A tyrosine, with its broad aromatic ring and polar tip, sits in a loop just past a strand bearing phenylalanine and histidine. It belongs to our target, a putative NUDIX hydrolase from Rhodocyclales.

The target sequence: MTATQLSCGLLVINELGELLVGHSTGSRHWDLPKGLIEEAEDPANCALREAREEFGLMFGPEQLVDLGRHAYYRGKDLHLFTVRTSSAETRPDQCRCTSYFDHYATGKRVPEIDGFAWADDVQLDGWLAKNMRRLLLENGLLARARILAGIGQ

The starting design, a 63-residue minibinder: VVPVDLNDPAVRVLLDRLEDAPDVESIKGVIPLEEGRFLAIVEDDRGETRVYEISADNIRPLR

This is the structural model for those sequences.
């Protein structure tokens, strides 16, 4: 019997309603900062930890709006939060990934995320992997996140 | 020994074919190996991690 895995992630949204995304090394796809919850970790702290590790972002828990837990794909749920920032305060060229893949035989280290960008819905439609695109765009979660973050108000 | 260039069109074709496979959710990382080979770390459509070795014109599952 396999328990459902839980990952937690952060939708970082700027004043233009754009989403901050990172390019997964080797992939065609871009993703938000997310990762598996650790034992005894609450979802908000998980999302903040992953944002720090994968994107170099330092948000506090008081800045988060809880978007809830959602089915992502078979056997995996996402608990997502959103935070509003500005394009001046949060800059893709200052984001850094400190999560690496190591290969013992070669000693090389490869970051999990090798690029960062603000993306609008047109870019996201082409850049997100299928299940994330379904959740954020087709099912409307990003639009809800923008409302809760106060975009367009 | 020539390092793998992830921007090489031939390498991109192999990586894109891997990511287009019906049981693959996404590539999560790439680790260069020696002699133009690399490992692709993949999340499958069930959330399981799979590793493939990729060389010139070959994609081979490891395990």
């Amino acid at each position: 019997m396999t328990a459902t895995q839980l990952s937690c992630g952060l939708l970082v949204i700027n004043e233009l309603g754009e989403l901050l995304v990172g390019h997964s090394t080797g992939s065609r796809h871009w993703d938000l900062p997310k990762g598996l919850i650790e034992e005894a970790e609450d979802p908000a702290n998980c999302a903040l930890r992953e944002a720090r590790e994968e994107f170099g972002l330092m948000f506090g828990p008081e800045q988060l709006v809880d978007l809830g837990r959602h089915a992502y794909y078979r056997g995996k749920d996402l608990h997502l939060f959103t935070v509003r920032t500005s394009s001046a305060e949060t800059r893709p060229d200052q984001c850094r990934c400190t999560s690496y893949f190591d290969h013992y035989a070669t000693g090389k280290r490869v970051p999990e995320i090798d690029g960062f960008a603000w993306a609008d819905d047109v870019q996201l439609d082409g850049w997100l992997a299928k299940n994330m695109r379904r959740l954020l765009l087709e099912n409307g979660l990003l639009a809800r996140a923008r409302i809760l973050a106060g975009i367009g108000q | 020994v020539v390092p793998v260039d992830l921007n090489d069109p031939a390498v991109r074709v192999l990586l894109d074919r891997l990511e287009d496979a019906p049981d693959v959710e996404s590539i999560k990382g790439v680790i260069p190996l020696e002699e133009g080979r690399f490992l692709a770390i993949v999340e499958d459509d069930r959330g399981e991690t799979r590793v493939y070795e990729i060389s010139a014109d070959n994609i081979r599952p490891l395990r």

Every structure and outcome here is a computed prediction, with no measured affinity behind it. In each round a script edits the current lead, the best design so far. The starting design has no reliable placement on the target.

What do Gly29Phe and Glu43Asn do in the binder's first and second strands? Together they are predicted to be harmful. Neither design docks convincingly, so contacts cannot explain the difference.

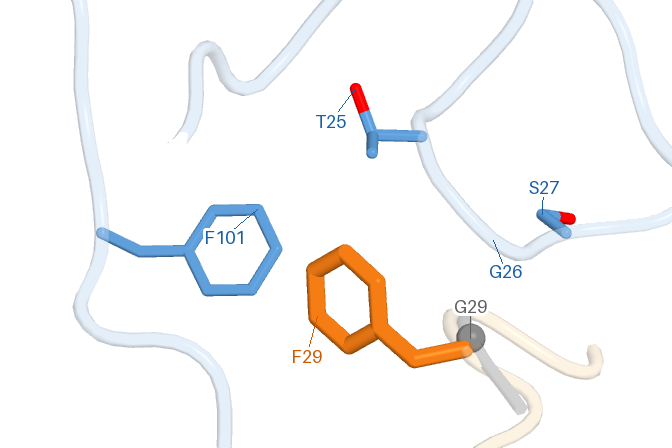
Gly29Phe near target Thr25, Gly26, Ser27 and Phe101, with the old binder overlaid on the new pose (old side chain gray, new orange, target blue). Dashes in these pictures mark polar contacts in a single prediction; the discussion ignores those that don't recur across predictions.

How about Glu25Asp, Ile27Val, Lys28Arg and Phe38Tyr, in the same two strands? Predicted binding is stronger, and this becomes the current lead. A defined pose appears, with binder Asp25 resting against target Tyr73 and Asn131, hydrogen-bonding to both and pairing backbones with target Lys130. Binder Val27 and Arg28 only graze the target, while Tyr38 makes no lasting contact. This round alone cannot divide the credit.

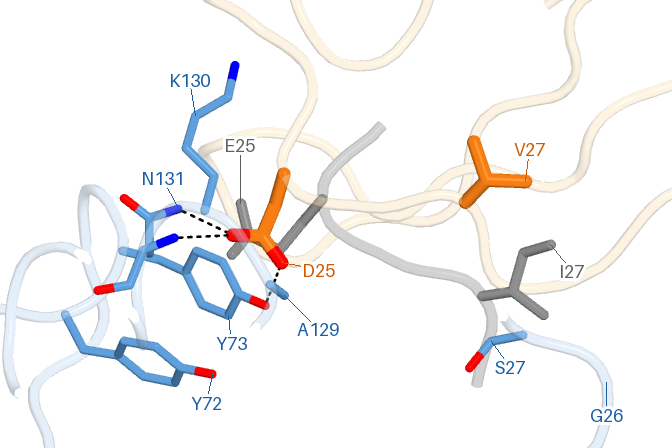
Glu25Asp and Ile27Val, with target Ser27, Tyr73, Lys130 and Asn131.

What follows from Arg46Glu, a charge reversal in a binder loop? It is predicted to be very damaging. The arginine lies against target Arg74, so glutamate might seem a natural partner, yet the variant has no dependable pose. Packing by the long arginine may matter more than the repulsion.

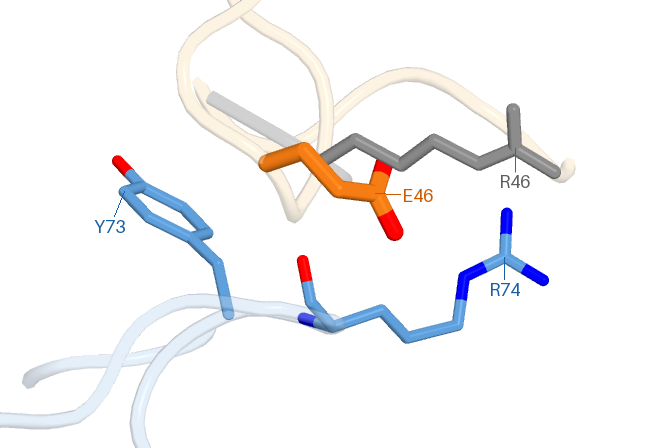
Arg46Glu overlaid on the earlier pose, with target Tyr73 and Arg74.

Do Ala21Leu in a loop and Val30Met in the first strand change anything? The pair is predicted to be helpful, and both are kept. Binder position 21 retains its backbone hydrogen bond to target Lys130, and position 30 still just brushes target Ala105, leaving the gain unexplained.

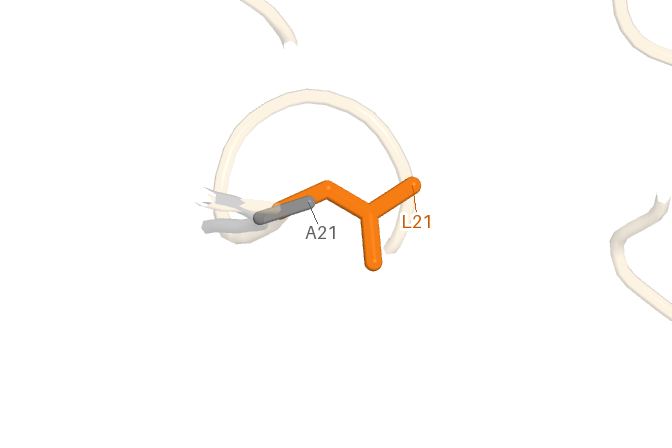
Ala21Leu, with no target residue close enough to draw.

How does Gly29Asn fare in the first strand? Predicted binding is weaker. Glycine skims target Gly26 and Tyr104, whereas asparagine settles against Tyr104, and binder Asp25 loses its hydrogen bond to target Tyr73. One possible cost is placing a polar amide against a ring without a hydrogen-bond partner on the target.

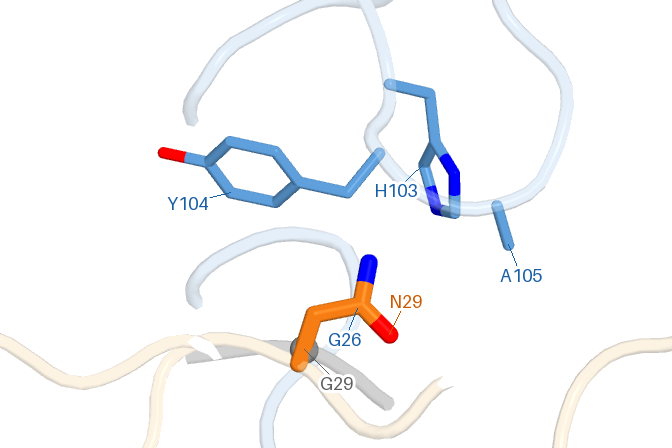
Gly29Asn, with target Gly26, His103, Tyr104 and Ala105.

What about Pro3Leu, in the binder's opening loop? It is predicted to be harmless but brings no gain, so proline stays. Either residue scarcely reaches target Thr106. Binder Asp45 gains a backbone hydrogen bond with target Gly75 while Asp25 loses some contacts with target Tyr73 and Asn131, perhaps an even trade.

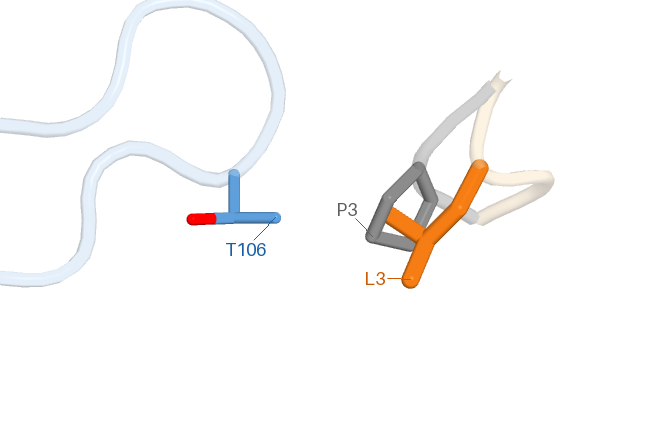
Pro3Leu beside target Thr106.

Where does Asp20Tyr, in the first helix, leave the design? The edit is predicted to be harmful. Both residues make only glancing contact with target Lys130. The previous round's shifts at binder Asp25 and Asp45 recur, and binder Arg28 now leans on target Tyr104, so the contacts offer no clear cause.

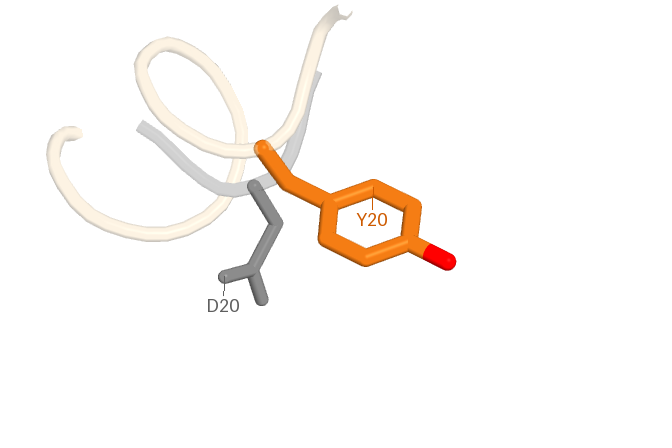
Asp20Tyr, with no target residue within drawing range.

What happens with Arg28Met in the binder's first strand? Predicted binding weakens. Arginine lightly touches target Tyr104 and the stretch from Ser24 to Ser27, while methionine rests on Tyr104 alone. That polar stretch may prefer a side chain able to donate hydrogen bonds.

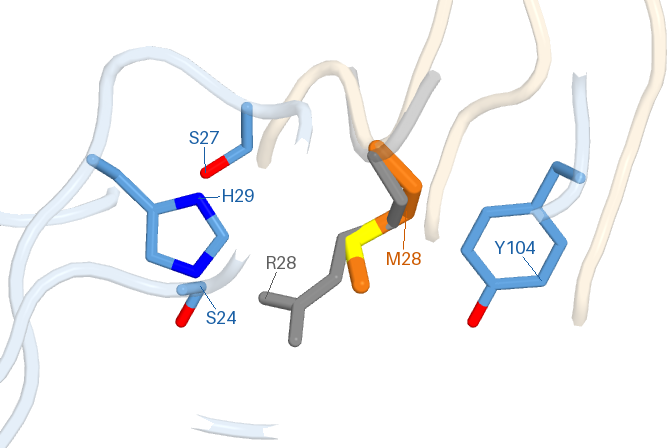
Binder Arg28Met, with target Ser24, Ser27, His29 and Tyr104.

And Glu19Leu in the helix, together with Ile31Lys in the first strand? They are predicted to be severely damaging, and the pose becomes uncertain. In the current lead, Glu19 forms a salt bridge with the target's own Arg28 and a backbone hydrogen bond to its Lys130, while Ile31 nestles against target Tyr104 and Ala105. Removing the charge pair or adding charge to a nonpolar contact could each be responsible.

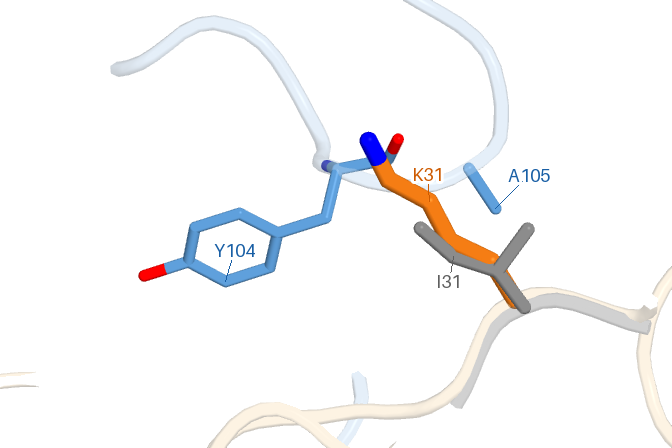
Ile31Lys overlaid on the earlier pose, with target Tyr104 and Ala105.

What comes of pairing Glu19Arg with Glu43Asp? Predicted binding is far weaker, with no trustworthy placement. Binder Arg19 would face the like charge of target Arg28, and shortening Glu43 could disturb its hydrogen bond and packing with target Tyr73. The two effects cannot be separated.

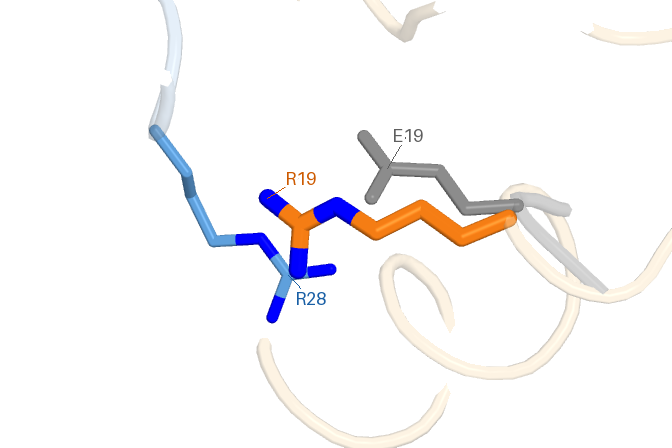
Glu19Arg overlaid on the earlier pose, with target Arg28.

What if Asp25Glu restores the starting residue? The reversal is predicted to be harmful. Glutamate still lies against target Tyr73 and Asn131, but its hydrogen bond moves from Tyr73 to Tyr72, and the one to the Asn131 backbone disappears. The shorter acid seems to fit this polar spot better.

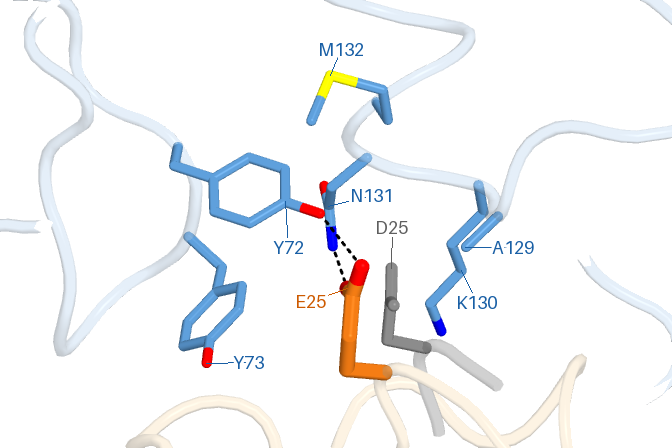
Asp25Glu, with target Tyr72, Tyr73, Lys130 and Asn131.

How does the binder take Arg28Leu? This is predicted to be very harmful. The light contacts with target Ser24 through Ser27 and Tyr104 give way to an unresolved pose. Like methionine, leucine lacks a charged tip, and its shorter, branched shape may fit even less well.

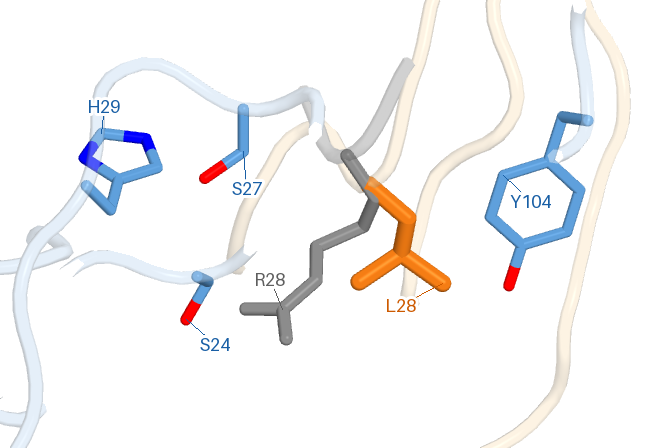
Binder Arg28Leu overlaid on the earlier pose, with target Ser24, Ser27, His29 and Tyr104.

What does Gly29Met do in the first strand? It is predicted to be highly advantageous and joins the current lead. Where glycine hardly meets the target, methionine lies against its Phe101, His103 and Tyr104. A flexible, nonpolar chain probably suits these rings better than asparagine does. The earlier phenylalanine came with another edit in a design lacking a settled pose, so it is no clean comparison.

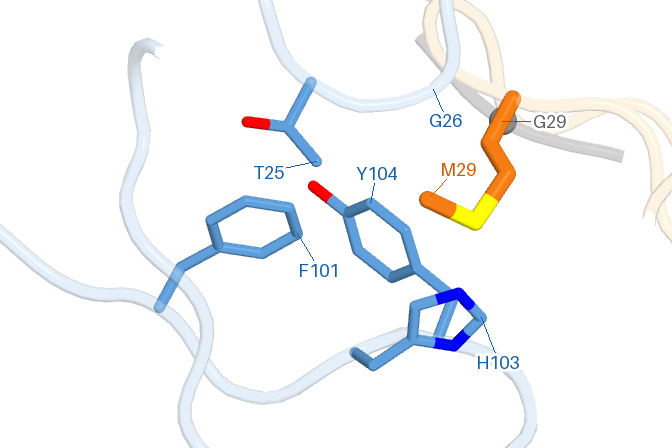
Gly29Met, with target Phe101, His103 and Tyr104.

What is the effect of Glu43Val in the second strand? Predicted binding is stronger, and the edit is carried forward. Valine keeps the packing against target Tyr73, although binder positions 43 and 25 both lose their hydrogen bonds to it. Nonpolar contact with this ring appears to be enough.

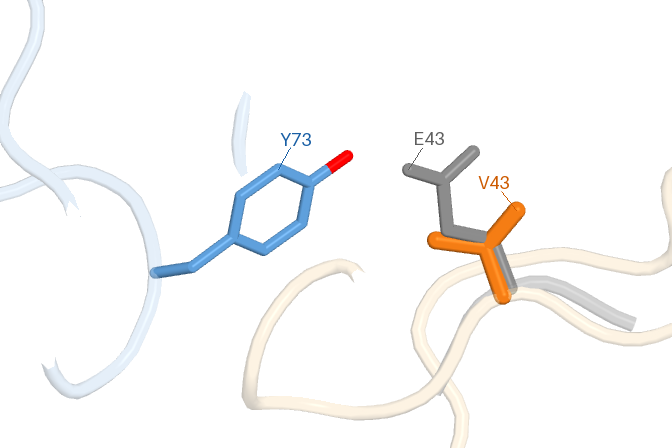
Glu43Val beside target Tyr73.

How do Leu6Gln, in a binder loop, and Arg28Met work together? They are predicted to be very damaging. Leu6 rests on target Ser27 and Arg28; glutamine keeps the latter contact and hydrogen-bonds to the target backbone at Gly26 and Arg28. Binder Arg28, by now bonded to the backbone of target Thr25 and lying against Phe101, gives way to a methionine that meets target Tyr104 and pairs backbones with Ser27. Binder Val1 also gains contact with target Thr106. Losing the arginine plausibly contributes, given its earlier replacements, but glutamine's share is unknown.

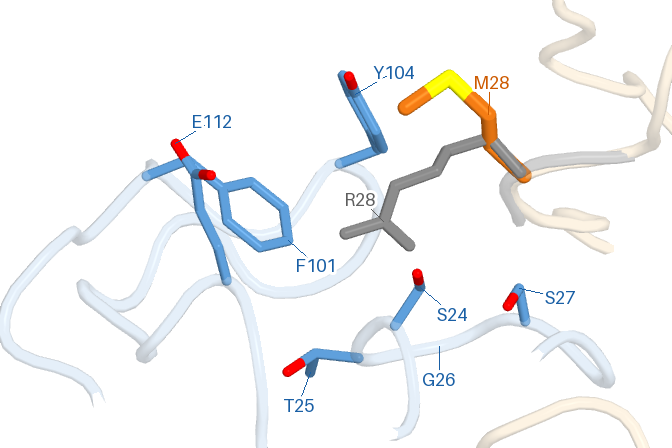
Binder Arg28Met, with target Thr25, Ser27, Phe101 and Tyr104.

What about Leu15Lys in the helix? Predicted binding is much weaker, and the binder no longer docks reliably. Leucine sits against target Arg28, so lysine probably swaps useful packing for repulsion between positive charges.

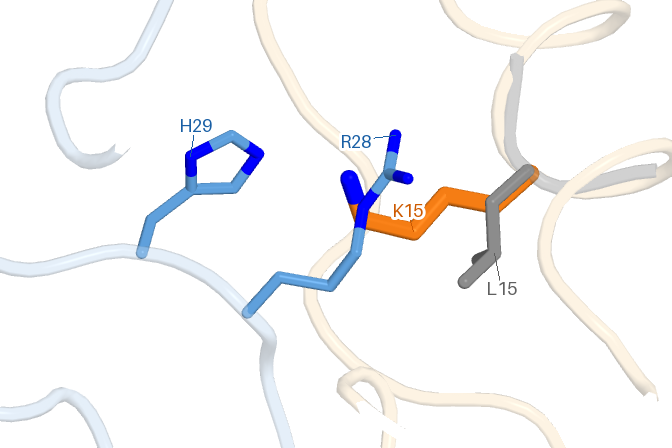
Leu15Lys overlaid on the earlier pose, with target Arg28 and His29.

Does Ile31Val make a difference in the first strand? It is predicted to be tolerated, with no real change, and the current lead keeps isoleucine. Valine also contacts target Tyr104 and Ala105, suggesting that the extra carbon is dispensable.

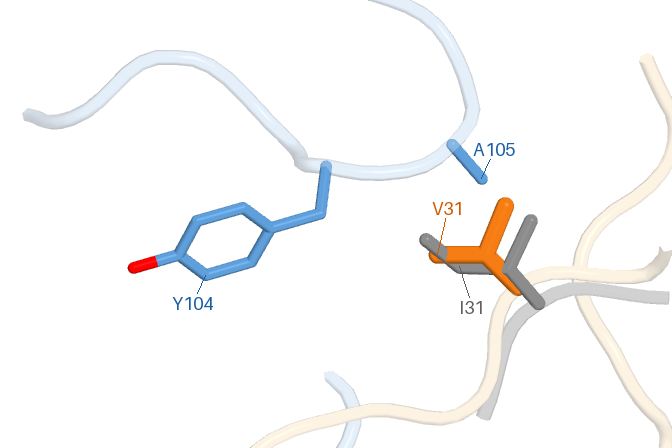
Ile31Val, with target Tyr104 and Ala105.

The best design overall carries Ala21Leu, Glu25Asp, Ile27Val, Lys28Arg, Gly29Met, Val30Met, Phe38Tyr and Glu43Val. Its interface is confidently modelled, and its predicted binding is far stronger than the starting design's.

Its sequence: VVPVDLNDPAVRVLLDRLEDLPDVDSVRMMIPLEEGRYLAIVVDDRGETRVYEISADNIRPLR

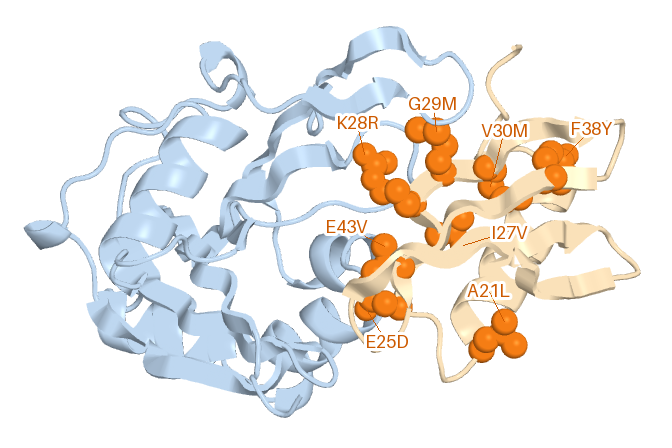
The final complex, with the target pale blue, the binder pale orange and side chains that differ from the start as orange spheres.

Against this target's aromatic residues, the predictions favor nonpolar binder side chains: methionine at 29 for Phe101, His103 and Tyr104, isoleucine or valine at 31 for Tyr104 and neighboring Ala105, and valine at 43 for Tyr73. At the polar spots they favor a short aspartate at 25 for target Asn131 and arginine at 28 for the backbone of target Thr25. Around target Arg28, the preferred design packs Leu6 and Leu15 and forms salt bridges through Asp16 and Glu19. It meets target Arg74 with a salt bridge from Asp45 and packing from Arg46, though Asp16 and Asp45 are never varied.

The predictions argue against lysine at binder position 15, tyrosine at 20, glutamate at 25 or 46, methionine or leucine at 28, and asparagine at 29. On the less certain evidence of paired edits, they also favor keeping the acid at 19 and keeping charge away from 31.